User: Which surface of the target, an aromatic ring hydroxylating enzyme from the Rhizobium/Agrobacterium group, does this nanobody cover?

Target: MPNTSEQTDLIKQVRQQLSMVIDPEIGRSVVDMGLIYRIEADQAGDMYISMTTTTKGCPASTFLKEAIQACAASVAGVKSVEVELTYDPPWNPAMMTP

Starting binder: DVQLVESGGGLVQPGGSLRLSCVASGFTISEYAMGWVRQAPGKGLEWVSDILFSGFTNYADSVKGRFAISRDNAKNTLYLQMNRLKPEDTAVYYCARHSGKDGPGGDGDIDIAGQGTQVTVSS

A model of the two together, with the target as the first chain:
């Protein structure tokens, strides 16, 4: 049996918490909009999050990145958070949840 | 034309070492979480280790401290260094690619696996 059920639970908690971070332009969570591309953790509680924004170069992208980082860091069990902003692939509306 | 090919298995005495290789073709290994699973005779699949998109590594308790996963992105190759081998490590070892966005260790969706390479540790 893998010894990673605690990591899977941690990632789920982080994703759940990130659903409270709202894109102010659209009014939906970053999770529902498909802006979170990856959430990864090691066994020590270090987190990596890959995210995007709806438009490249938007001034709000820094604030959104920092909000995602702060939100993830607030989850019990998270030791550190690295957030990467990427546009590969570029976001499109099909990535939103219905 | 997407393929994973494992090699490096063999017969080794307890306490010995082996390095498994997994050459990927048709995709770029660094764009995915990659891992190793194994199947001992008469047993189900057991997760061994993964290396995530970010470079984080995770290990099953049974191999932690003895096995080391790594990748060489220039060669598009995944490795598993196995040290201090025990008879209970005897298995067919499979290289696997994960498709999961969250990269969970050992029980995420495997979308491609190789043919396997036999490791036999006999006293």
């Amino acid at each position: 049996m893998p010894n990673t059920s605690e990591q899977t639970d941690l990632i789920k908690q982080v994703r759940q918490q990130l659903s409270m971070v709202i894109d102010p332009e659209i009014g939906r969570s970053v999770v529902d909009m498909g802006l979170i591309y990856r959430i990864e953790a090691d066994q020590a509680g270090d987190m990596y999050i890959s995210m995007t924004t709806t438009t490249k170069g938007c001034p709000a992208s820094t604030f959104l990145k920092e909000a995602i980082q702060a939100c993830a860091a607030s989850v019990a069990g998270v030791k550190s958070v690295e957030v990467e902003l990427t546009y590969d692939p570029p976001w499109n509306p099909a990535m939103m949840t219905p | 034309d997407v393929q994973l090919v494992e090699s490096g298995g063999g017969l080794v005495q307890p306490g010995g070492s082996l390095r498994l290789s997994c050459v990927a073709s048709g995709f770029t290994i660094s764009e995915y979480a990659m891992g190793w699973v194994r199947q001992a005779p008469g047993k189900g699949l057991e997760w061994v280790s993964d290396i995530l998109f970010s470079g984080f590594t995770n290990y099953a308790d049974s191999v932690k401290g003895r096995f080391a996963i790594s990748r060489d992105n220039a060669k598009n190759t995944l490795y598993l260094q196995m040290n201090r081998l025990k008879p209970e490590d005897t298995a067919v070892y499979y290289c696997a690619r994960h498709s999961g966005k969250d990269g969970p260790g050992g029980d995420g969706d495997i979308d491609i696996a190789g043919q396997g390479t036999q490791v036999t540790v006999s006293s």

Reply: It covers the target's strands around Arg38 to Tyr48 and the helix carrying Gln7 and Arg15. Numbering is sequential along each chain, without an antibody scheme. All structures and binding outcomes here are computed rather than measured.

User: Binder Leu52 rests against target Glu40. Does Leu52Tyr enhance binding?

Reply: No, it greatly reduces predicted binding. No reliable pose emerges; the ring may be too large for this spot.

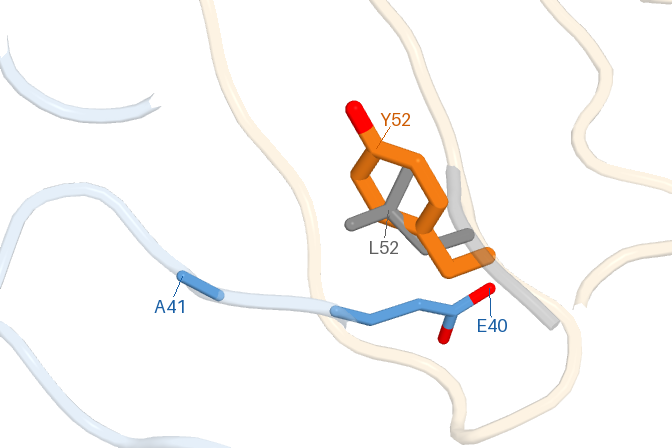
Leu52Tyr overlaid on the earlier pose, with the old side chain gray, the new one orange, and target Glu40 and Ala41 blue. In every panel, a dashed line is a polar contact in that particular model; the text goes by what most predictions agree on, which may be fewer bonds.

User: Binder Phe56 lies across target Glu40 to Asp42 and Asp46 to Tyr48. Will Phe56Tyr let the binder engage more strongly?

Reply: No, far less strongly in the prediction, with no dependable placement. The added hydroxyl may lack room or a hydrogen-bond partner against these strands.

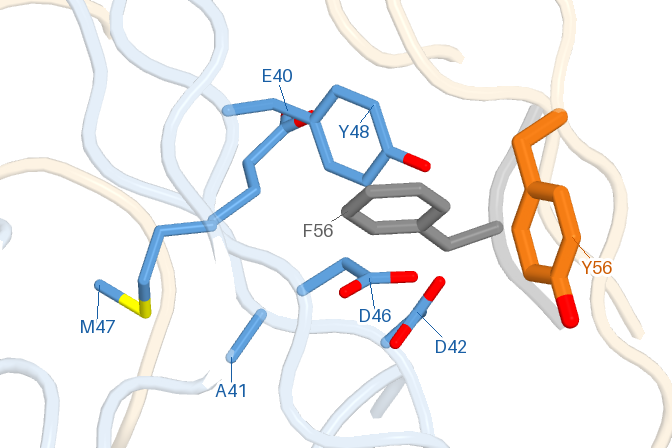
Phe56Tyr with target Glu40 to Asp42 and Asp46 to Tyr48.

User: Binder Asn58 hydrogen-bonds to target Gln7 and the Gln43 backbone. Would Asn58Arg be worth keeping?

Reply: Not especially; predicted binding barely changes. Arginine still bonds to Gln7 and touches Gln43, which may suffice, although the backbone bond goes and binder Trp47 leaves target Thr4. Asn58 stays.

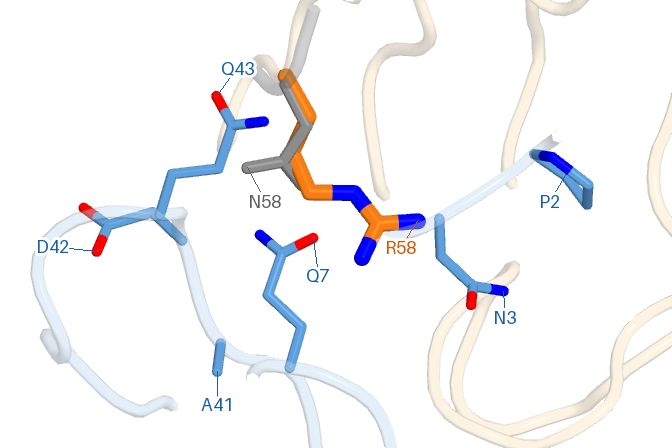
Asn58Arg with target Gln7, Asp42 and Gln43.

User: Assume Leu52Ile reshapes the side chain against target Glu40. Is binding predicted to drop?

Reply: Yes, steeply, and the pose becomes uncertain. Isoleucine matches leucine's size but branches nearer the backbone, so shape seems to matter here.

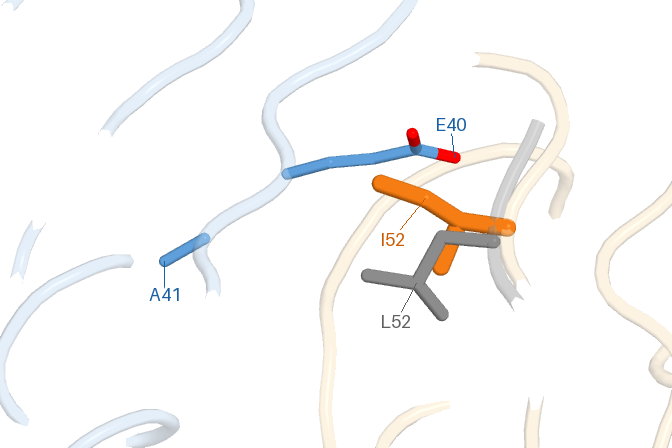
Leu52Ile overlaid on the earlier pose, beside target Glu40 and Ala41.

User: Binder Ser54 touches target Tyr48 and hydrogen-bonds to Glu40 through both backbone and hydroxyl. Would switching to Ser54Arg improve our hit?

Reply: No, it is a predicted setback, without a trustworthy pose. Although arginine complements glutamate's charge, it probably cannot replace the small hydroxyl's close bond.

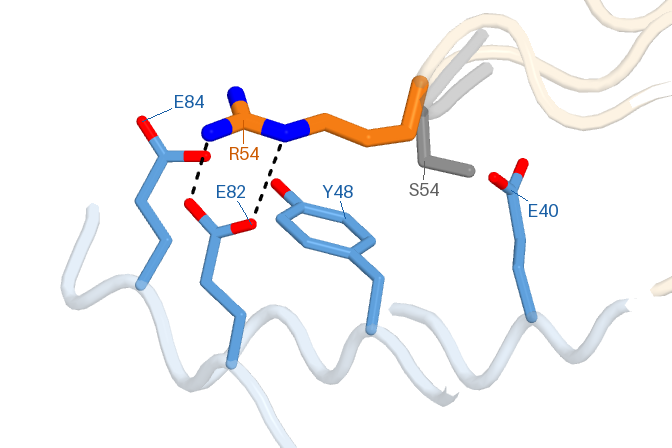
Ser54Arg with target Glu40, Tyr48, Glu82 and Glu84.

User: Binder Asp102 forms a salt bridge with target Arg15. Would Asp102Phe bind less well than the current lead?

Reply: Yes, it is expected to bind far less well, and its placement is unresolved. Removing the charge that pairs with the helix is a likely cause, though added bulk may contribute.

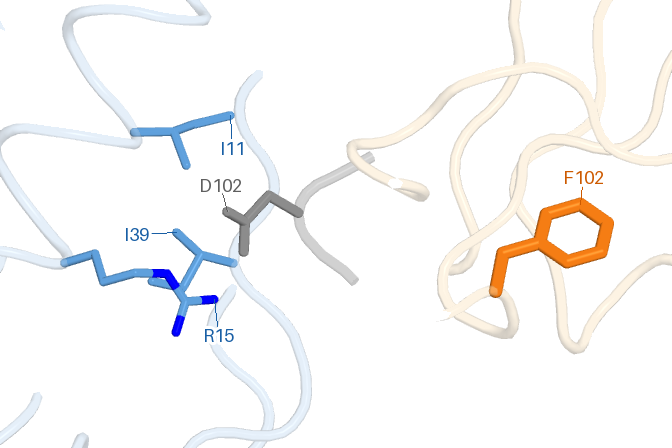
Asp102Phe overlaid on the earlier pose, near target Ile11, Arg15 and Ile39.

User: Binder Gly103 only grazes target Ile39. Does Gly103Val enhance binding?

Reply: Yes, it enhances predicted binding, and this design becomes the current lead. Val103 makes backbone-to-backbone hydrogen bonds with target Ile39 and Ala41. Binder Pro104 gains contact with target Thr8, while binder Trp47 loses target Thr4 and binder Asn58 loses its bond to target Gln7. Valine favors an extended backbone, which may help the loop pair with the target strand.

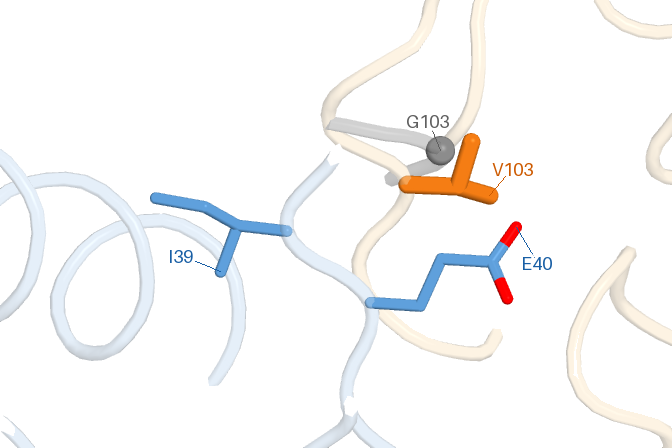
Gly103Val with target Ile39 and Glu40.

User: Binder Gly105 brushes target Gln7 and Ala41. Will Gly105Tyr make the binder engage more strongly?

Reply: No, less strongly, as modelled. Tyrosine finds no lasting contact, the pose shifts, and binder Glu31 loses its backbone bond to target Arg38, among other changes. The loop may not accommodate a ring here.

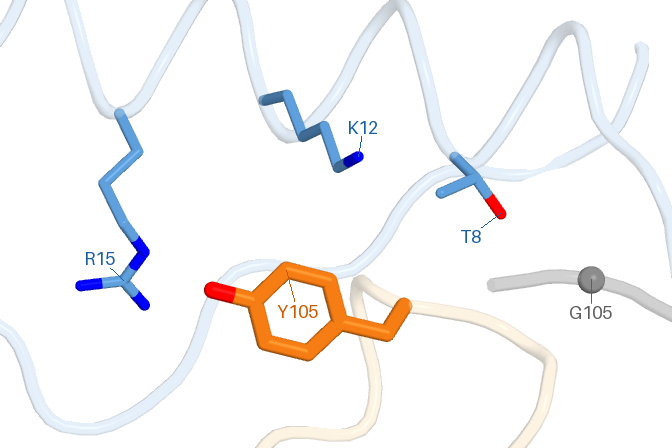
Gly105Tyr near target Thr8, Lys12 and Arg15, with the old binder overlaid on the new pose.

User: Binder Ile110 has no consistent contact with the target. If Ile110Tyr were adopted, would it be worth keeping?

Reply: Yes, predicted binding improves, so it joins Val103 in the current lead. Tyrosine has no stable target contact either, and binder Phe56 loses touch with target Ala41. The contacts do not explain the gain.

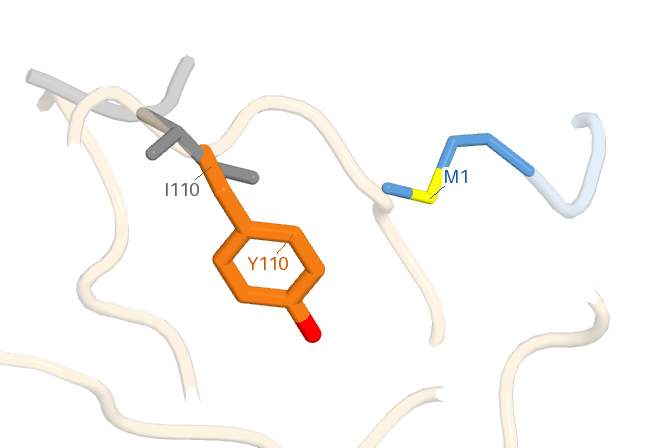
Ile110Tyr with target Met1.

User: Assume Leu52Gly removes the side chain resting on target Glu40. Is binding predicted to drop?

Reply: Yes, sharply, with no credible pose. Glycine presumably leaves a gap where leucine fits.

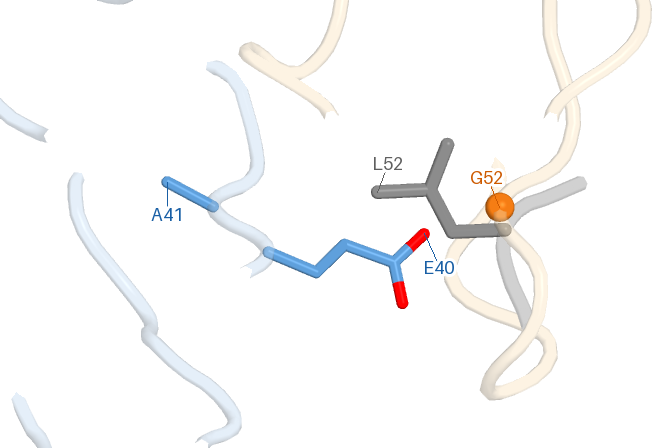
Leu52Gly with target Glu40 and Ala41.

User: In the current lead, binder Gly105 bonds backbone to backbone with target Ala41. Would Gly105Tyr improve our hit in this setting?

Reply: No, the prediction is a setback. Tyrosine keeps that bond and touches target Pro2, Gln7, Asp42 and Gln43. These extra contacts apparently cannot make up for losing glycine's small size or flexibility.

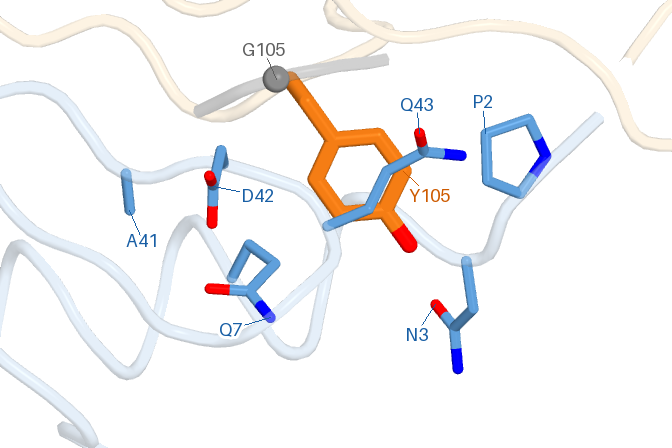
Gly105Tyr with target Pro2, Gln7 and Ala41 to Gln43.

User: Binder Pro104 sits against target Gln7, Thr8 and Ile11. Would Pro104Gly bind less well than the current lead?

Reply: No, it is predicted to bind better, and the edit is carried forward. Glycine only skims target Gln7, Ile11 and Ala41. Freed from proline's ring, the loop may settle more comfortably between helix and strand.

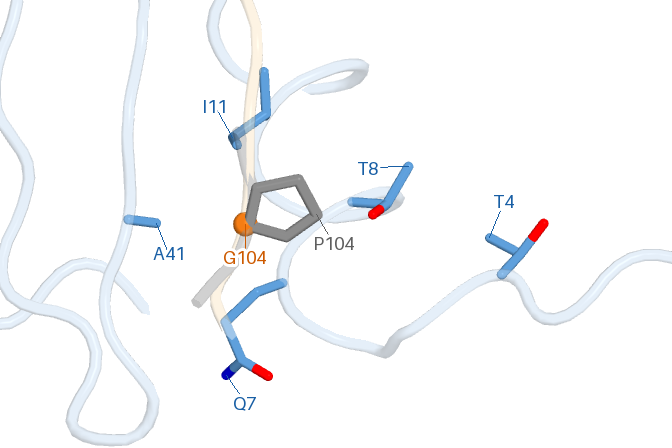
Pro104Gly with target Gln7, Thr8, Ile11 and Ala41.

User: Binder Leu52 still leans on target Glu40. Does Leu52Asn enhance binding?

Reply: No, computed binding falls greatly, and no pose is convincing. A polar amide seems a poor substitute for leucine, which may fit against the carbon stretch of the glutamate side chain.

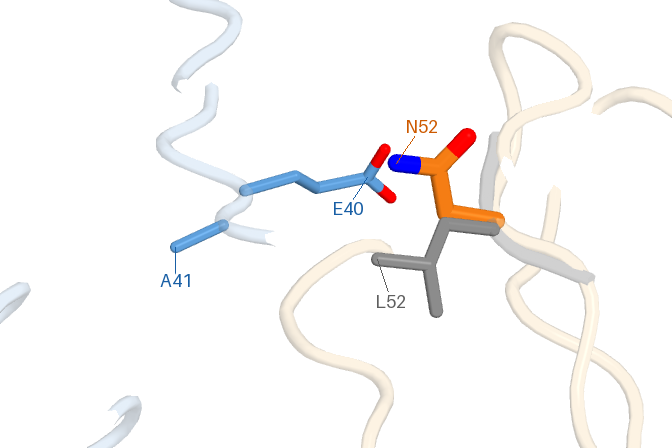
Leu52Asn overlaid on the earlier pose, beside target Glu40 and Ala41.

User: Binder Ser54 retains its bonds to target Glu40 and its contact with Tyr48. Will Ser54Met let the binder engage more strongly?

Reply: No, less strongly, by prediction. Methionine preserves the backbone bond and the Tyr48 contact, but the side-chain bond to Glu40 disappears. That loss plausibly outweighs new hydrogen bonds from binder Gly105 to target Ser5 and from binder Asp107 to target Thr8.

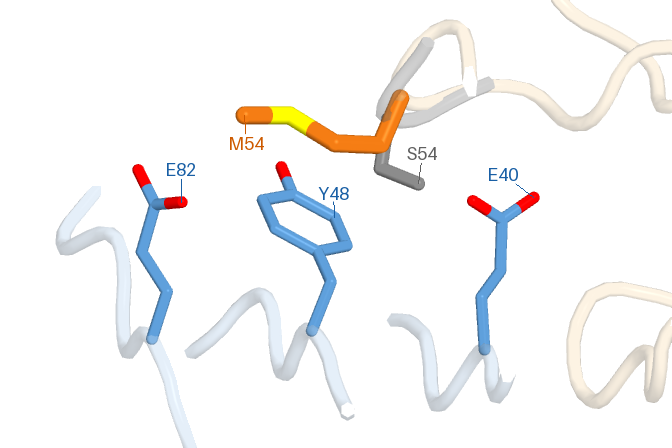
Ser54Met with target Glu40, Tyr48 and Glu82.

User: Binder Val103 pairs with the backbone of target Ile39 and Ala41. Would Val103Gly be worth adopting now?

Reply: No, predicted binding declines. Glycine keeps those bonds, so they do not require valine. However, binder Gly105 loses its bond to target Ala41, even as binder Asp107 gains one to target Thr8. Valine may help by steadying the neighboring backbone.

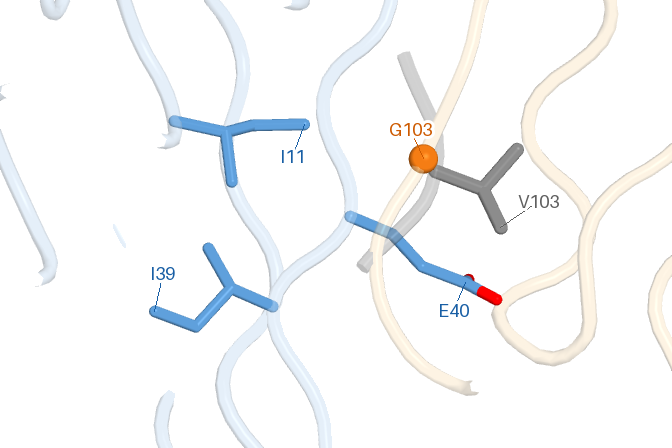
Val103Gly with target Ile11, Ile39 and Glu40.

User: Binder Lys101 lies against target Arg38, bringing positive charges together. With Lys101Tyr, is binding predicted to drop?

Reply: No, it is predicted to stay level, and Lys101 remains. Tyrosine touches Arg38 without the like charge, which suggests the repulsion costs little.

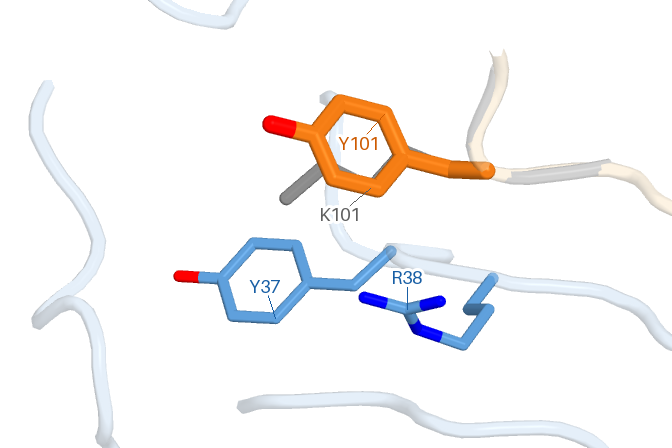
Lys101Tyr with target Tyr37 and Arg38.

User: Which design is best overall?

Reply: The one combining Gly103Val, Pro104Gly and Ile110Tyr. It is predicted to bind far better than the start, with a confidently modelled interface.

Final binder: DVQLVESGGGLVQPGGSLRLSCVASGFTISEYAMGWVRQAPGKGLEWVSDILFSGFTNYADSVKGRFAISRDNAKNTLYLQMNRLKPEDTAVYYCARHSGKDVGGGDGDYDIAGQGTQVTVSS

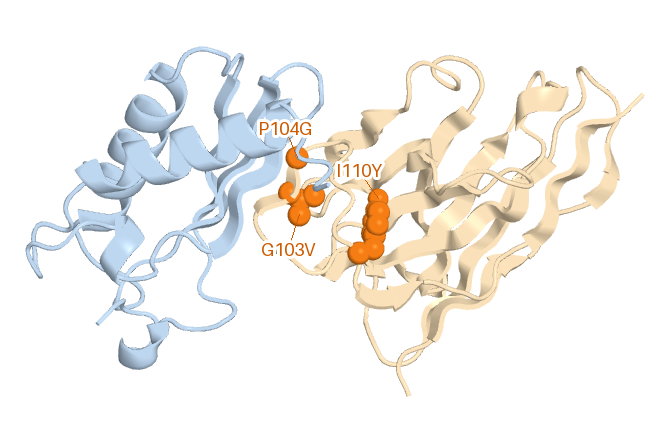
The final complex, with the target pale blue, the binder pale orange, and the side chains changed by Gly103Val, Pro104Gly and Ile110Tyr as orange spheres.

User: What does this target want from a binder?

Reply: The predictions favor a close fit to its strands. Around target Glu40, that means leucine's nonpolar shape at binder position 52 and serine's small hydroxyl at 54. At 56, they favor a plain phenyl ring spanning target Ala41, Asp42 and Asp46 to Tyr48. Binder Glu31, Phe53 and Tyr59 add backbone hydrogen bonds, though no edit tests them.

In the binder's long loop, they favor acidic Asp102 facing target Arg15, then Val103 and flexible glycines at 104 and 105, with the loop backbone bonding to target Ile39 and Ala41. Binder Tyr110 is preferred for unclear reasons, while positions 58 and 101 tolerate the replacements tried.

The predictions weigh most heavily against replacing binder Leu52, adding a hydroxyl to Phe56 or trading Asp102's charge for a ring. They also disfavor long side chains at 54 and tyrosine at 105, even when new contacts appear.